Interviewer: The target is a ChsH2 C-terminal OB-fold domain-containing protein from Geobacteraceae.

Target sequence: MSVSSGGGREMERRGTIYTYSVVHSGIGAFQEITPYVLAVVEENMKKRMARVVGYSDKTAITIGMEVTFLTDDERGNPVYTFG

Starting minibinder: NINIREKKFTIEKGESIEGRLGKAEKFIKLVIKILKKIGSKKAKKVLKIAKKSLKVVKKIKKRVKKGKKNISEDEEWAINGIVVRLKADVYDLN

A model of the two together, with the target as the first chain:
Amino acid sequence: MSVSSGGGREMERRGTIYTYSVVHSGIGAFQEITPYVLAVVEENMKKRMARVVGYSDKTAITIGMEVTFLTDDERGNPVYTFG
Amino acid sequence: NINIREKKFTIEKGESIEGRLGKAEKFIKLVIKILKKIGSKKAKKVLKIAKKSLKVVKKIKKRVKKGKKNISEDEEWAINGIVVRLKADVYDLN
């Protein structure tokens, strides 16, 4: 029996970065989480606005890069991480 | 070239509020140029959104320049979100 082992089905949910912006300087609570990445992430052919955590000055972001789903925030927006 | 998806948009450490607004304005103007060049029905819909976004950024920029205060957290998210979303919308026209 052949079992599909693609990401996001029975294992880790993964998406890909469709577009992004890096923010190194934020206001208020966002200043505490800088640098952060605001992205459109595609998962299961759906594109959603998301934050991607785990960014550092050594992170090389490319369009199409895979990211791992972590959670939905309190407003239902997805949060992903690099790696 | 209409490879806007990969065009870098980064808010640098220590960058002024006016600088951030200027970068957003410049980017949206670039998007408007691209959308006019494409000219399709879908591009015209995105163009309307881009023009509204430009007006919002210009209003905030005017307020900040008059010394009226910084932008709010909600405005920062909105401006950055505009950029990221417009990049996606333009790419989807290709």

Designer: Every structure and binding effect here comes from computational prediction, not laboratory measurement.

Interviewer: If I introduce S to T at position 72 and Y to R at 91 in the binder, does predicted binding go down?

Designer: No, it goes up, and this mutant becomes the parent. R91 lies against target Y18, as tyrosine does, but also hydrogen-bonds to its backbone, while binder K87 gains a bond to target S21. These may outweigh binder R5 releasing target Y18 and I63. Neither residue at 72 makes lasting contact.

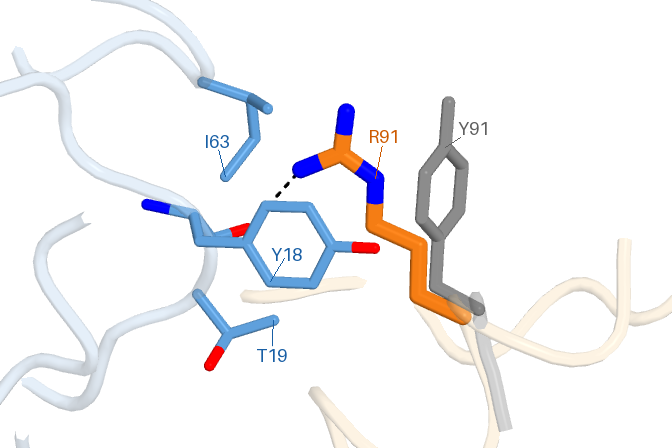
Y to R at position 91, with the old side chain gray, the new orange, and target Y18, T19 and I63 blue. These views use one predicted model apiece and draw its polar contacts as dashes; the text goes by what most predictions agree on, which may be fewer bonds.

Interviewer: Is E to D at position 73, with K to L at 87, an upgrade over the parent?

Designer: No, it's a predicted downgrade. D73 still reaches target A29 and F30, but not G28. Leucine stays against target T19 yet cannot make lysine's hydrogen bonds to Y20 and S21, a plausible cost.

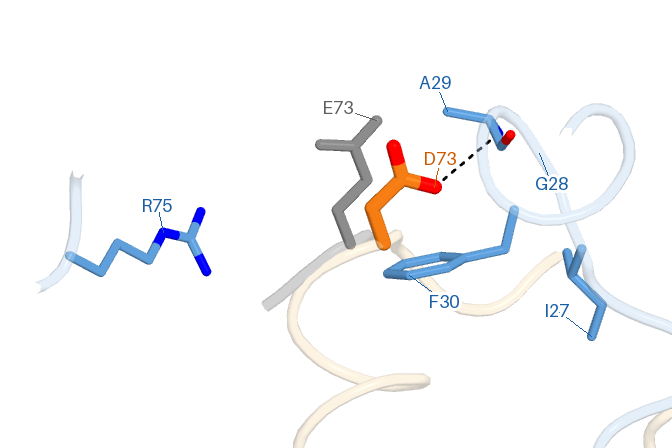
E to D at position 73, beside target I27 through F30.

Interviewer: In which direction does E to D at position 73, with E to L at 76, push binding?

Designer: Sharply downward in the prediction. The parent's glutamates hydrogen-bond to target A29, I27 and Y36. The mutant cannot be placed reliably, so its contacts offer no explanation.

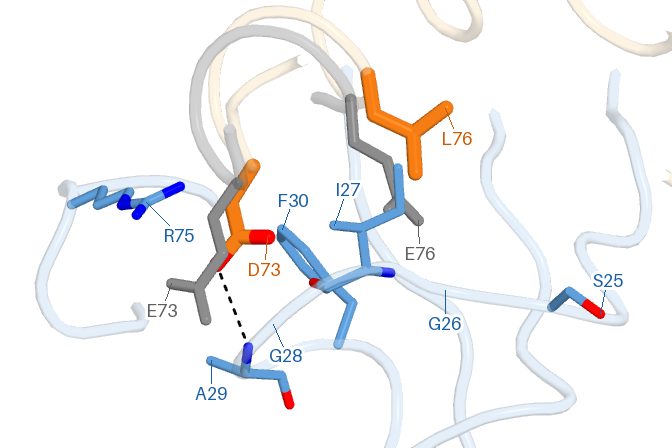
E to D at position 73 and E to L at 76, near target S25 through F30.

Interviewer: With R to K at position 20 and D to G at 74, does predicted binding fall?

Designer: Yes, it drops. Lysine preserves the hydrogen bond to target S25's backbone, but glycine forfeits a salt bridge to target R75 and may loosen the binder's helix. Some packing against target V23, I27 and F30 also goes.

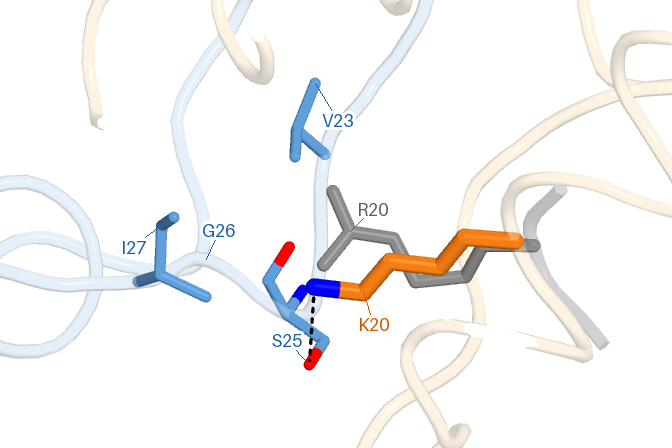
R to K at position 20, near target V23, S25 and I27.

Interviewer: Are L to K at position 30, W to Y at 77 and N to V at 80 an upgrade?

Designer: Yes, a predicted upgrade, and all carry forward. Valine nestles against target V23 and L38, which asparagine only grazes, so a nonpolar side chain probably suits that greasy patch. Tyrosine retains tryptophan's contacts with target F30, L38 and M49, though not N77. Binder position 30 stays off the interface.

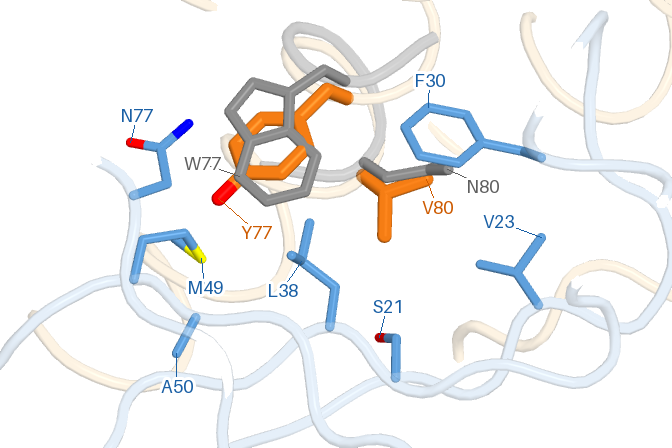
W to Y at position 77 and N to V at 80, with target V23, F30, L38 and M49.

Interviewer: Which way do I to M at position 17, E to D at 73 and A to L at 88 push binding?

Designer: Steeply downward, by prediction, with no dependable bound arrangement. In the parent, I17 meets target I27, E73 meets target G28 through F30, and A88 fits against target Y18 and V40. Leucine might crowd that spot, but no swap is isolated.

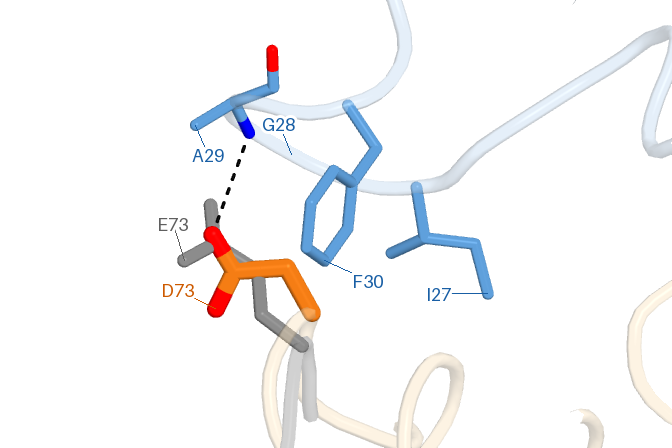
E to D at position 73, with target I27 through F30.

Interviewer: If I introduce D to M at position 74 and Y to F at 77, does predicted binding go down?

Designer: Yes, it drops. Methionine merely brushes target R75, losing the salt bridge. Phenylalanine keeps target L38 but lets go of F30 and M49. Either loss could matter.

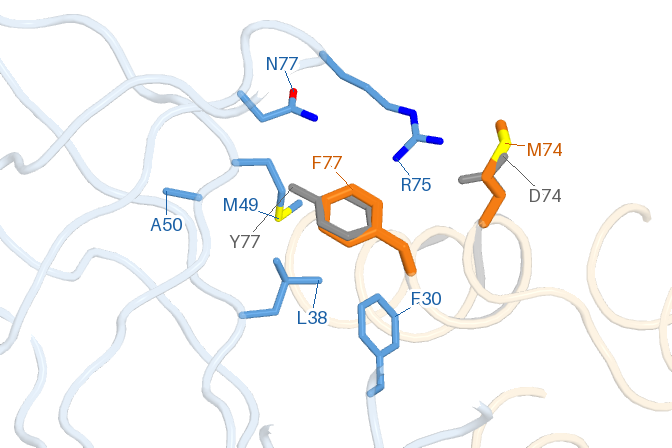
D to M at position 74 and Y to F at 77, with target F30, L38, M49 and R75.

Interviewer: Is F to R at position 9, with E to S at 12, an upgrade?

Designer: No, a computed downgrade. The backbone hydrogen bond from position 9 shifts from target S21 to V22, while position 12 still skims target H24 and S25. These contacts don't clearly explain the decline.

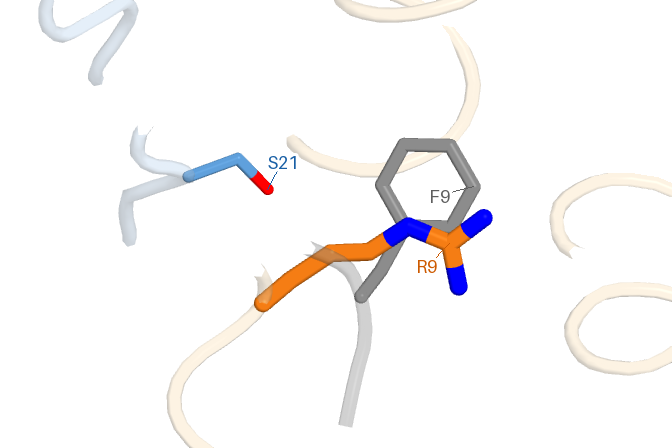
F to R at position 9, beside target S21.

Interviewer: Where do I to S at position 17 and E to L at 76 push predicted binding?

Designer: Upward, giving a new parent. Serine leaves target I27. Leucine keeps nonpolar contact there, but gives up target G26 and F30 and the hydrogen bonds to I27 and Y36. Binder E73 takes over those bonds, releases target A29 and forms a salt bridge with target R51. That compensation may be why L76 fares better here than earlier alongside the shorter D73.

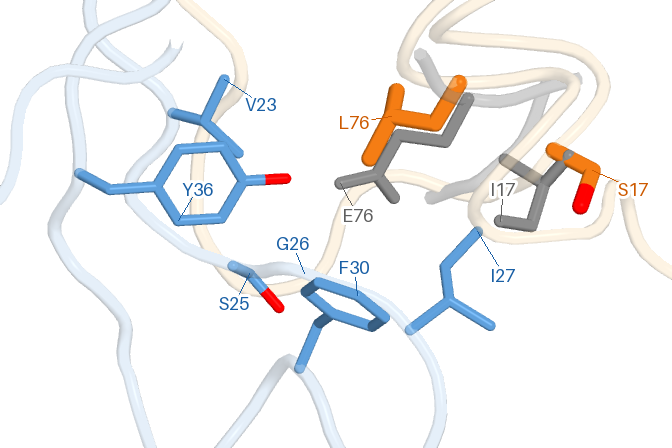
I to S at position 17 and E to L at 76, with target I27, F30 and Y36.

Interviewer: With E to D at position 73 and G to Q at 81, does predicted binding go down?

Designer: No, it rises, and both swaps stay. Aspartate trades target Y36 and R51 for backbone hydrogen bonds along I27, G28, A29 and F30, where a loop enters a helix. Short carboxylates often cap such sites. Glutamine rests against target M49, which glycine hardly reaches, though binder D74 loses its salt bridge. Since D73 also appears in losing mutants, its value probably depends on its neighbours.

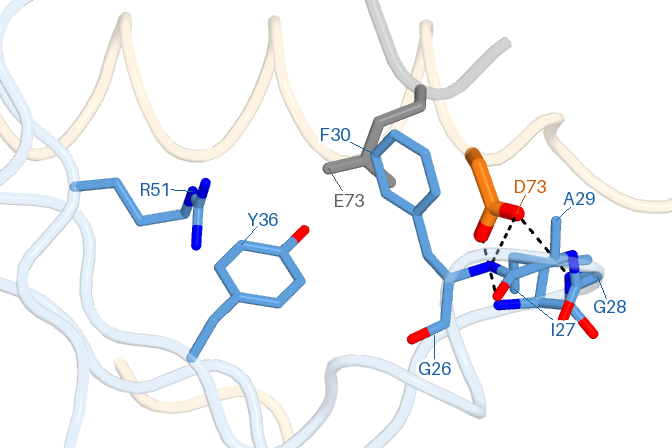
E to D at position 73, with target G26 through F30, Y36 and R51.

Interviewer: Are E to V at position 12 and I to V at 71 an upgrade?

Designer: No, a sideways move in the prediction, so the parent stands. The smaller V71 still reaches target I27, and position 12 remains at the fringe of target H24 and S25.

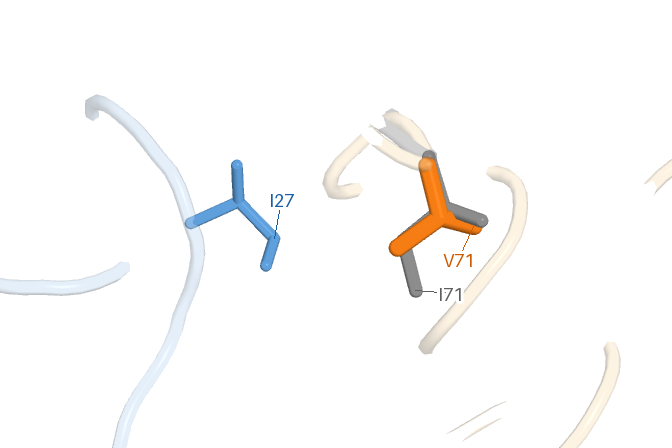
I to V at position 71, beside target I27.

Interviewer: In which direction do D to E at position 73 and R to Y at 91 push predicted binding?

Designer: Far downward. Glutamate bonds to target I27 and Y36 but abandons the backbone of G28 through F30. Tyrosine touches target Y18 without arginine's backbone bond, and bonds to target T19 and S21 vanish too. Weaker anchoring at both ends of the binder helix is a likely reason.

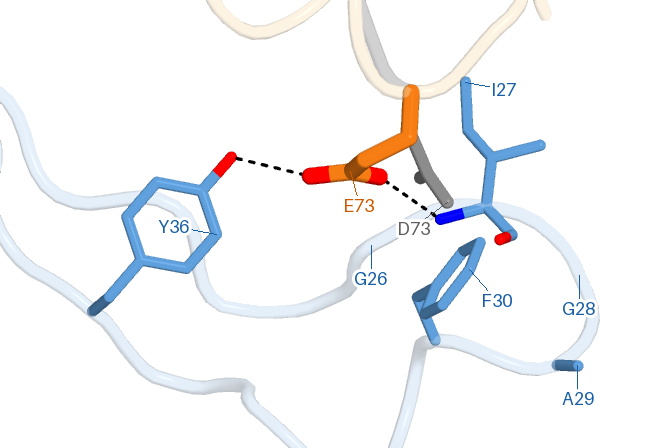
D to E at position 73, with target G26 through F30 and Y36.

Interviewer: If I introduce V to T at position 80 and V to F at 84, does predicted binding drop?

Designer: Yes, heavily, and no trustworthy placement emerges. The parent's V80 covers target V23 and L38, while its V84 sits among target T19, Y20, S21, L38, A39 and M49. Phenylalanine may not fit, and threonine brings polarity to a greasy patch.

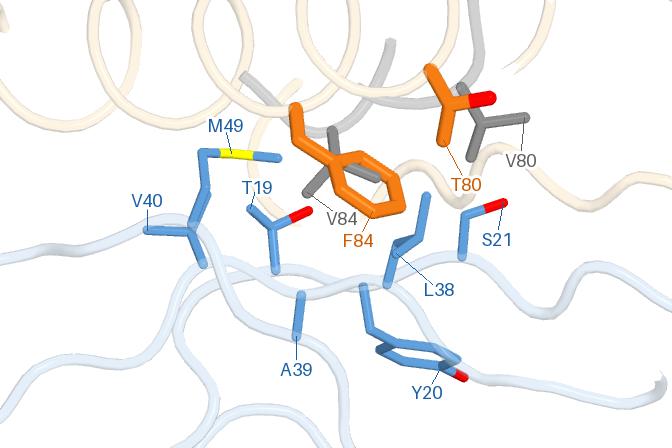
V to T at position 80 and V to F at 84, with target T19 through S21, L38 and M49.

Interviewer: Is E to W at position 6, with E to M at 12, an upgrade?

Designer: No, predicted binding is about level, and neither is kept. Position 6 has no stable contact either way. Methionine leans more firmly on target H24 than glutamate does, without evident benefit.

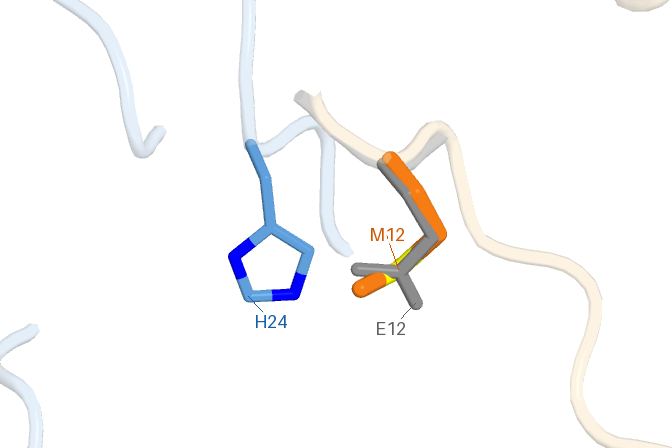
E to M at position 12, beside target H24.

Interviewer: Which way do Q to M at position 81 and R to A at 85 push binding?

Designer: Strongly downward, as modelled. M81 maintains contact with target M49, but alanine scarcely reaches it, suggesting arginine's long side chain supplies useful packing. Binder T10 and K13 also release target V22 and H24, and binder D73 loses its bond to target I27.

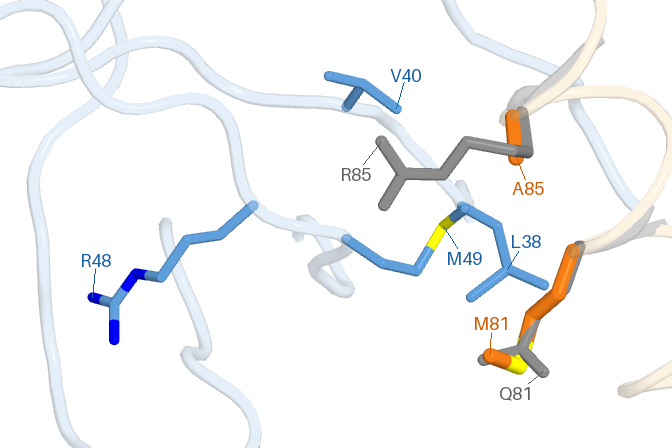
Q to M at position 81 and R to A at 85, with target V40 and M49.

Interviewer: With D to H at position 73 and Q to W at 81, does predicted binding go down?

Designer: Yes, by a lot. Tryptophan extends from target M49 to L38 and A50, but histidine settles against target F30 and Y36 without aspartate's backbone bonds. The added packing seemingly cannot replace them.

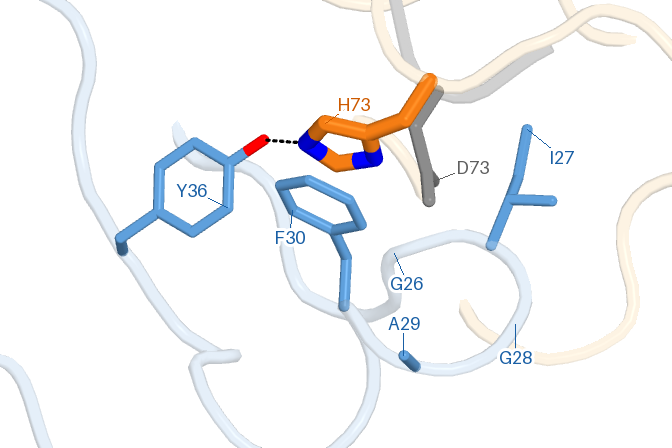
D to H at position 73, with target G26 through F30 and Y36.

Interviewer: Which design comes out best?

Designer: The current parent, predicted to bind far better than the start. It carries S17, K30, T72, D73, L76, Y77, V80, Q81 and R91.

Final sequence: NINIREKKFTIEKGESSEGRLGKAEKFIKKVIKILKKIGSKKAKKVLKIAKKSLKVVKKIKKRVKKGKKNITDDELYAIVQIVVRLKADVRDLN

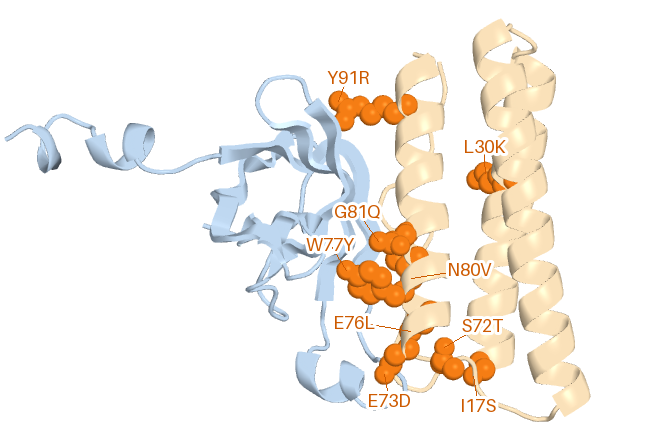
The final complex, with the target pale blue, the binder pale orange and side chains that differ from the start as orange spheres.

Interviewer: What does this target want from a binder?

Designer: The swaps come in groups, so individual preferences are inferred. The predictions favor a helix with a largely nonpolar middle: L76 against target I27, Y77 against target F30, Y36 and L38, and compact V80, V84 and A88 on the target's strands. The binder's longer Q81 and R85 cover target M49.

They also favor polar anchors. At one end, binder D73 holds the target backbone from I27 to F30. At the other, binder K87 bonds to target Y20 and S21, R91 to target Y18, and D92 to target Y18 and K47. The binder loop at 9 to 11 adds backbone bonds to target S21, V22 and H24.

The predictions argue against bulk at binder positions 84 and 88, polarity at 80, shortening 85, removing the hydroxyl at 77, and sacrificing the hydrogen bonds from 73, 87 and 91.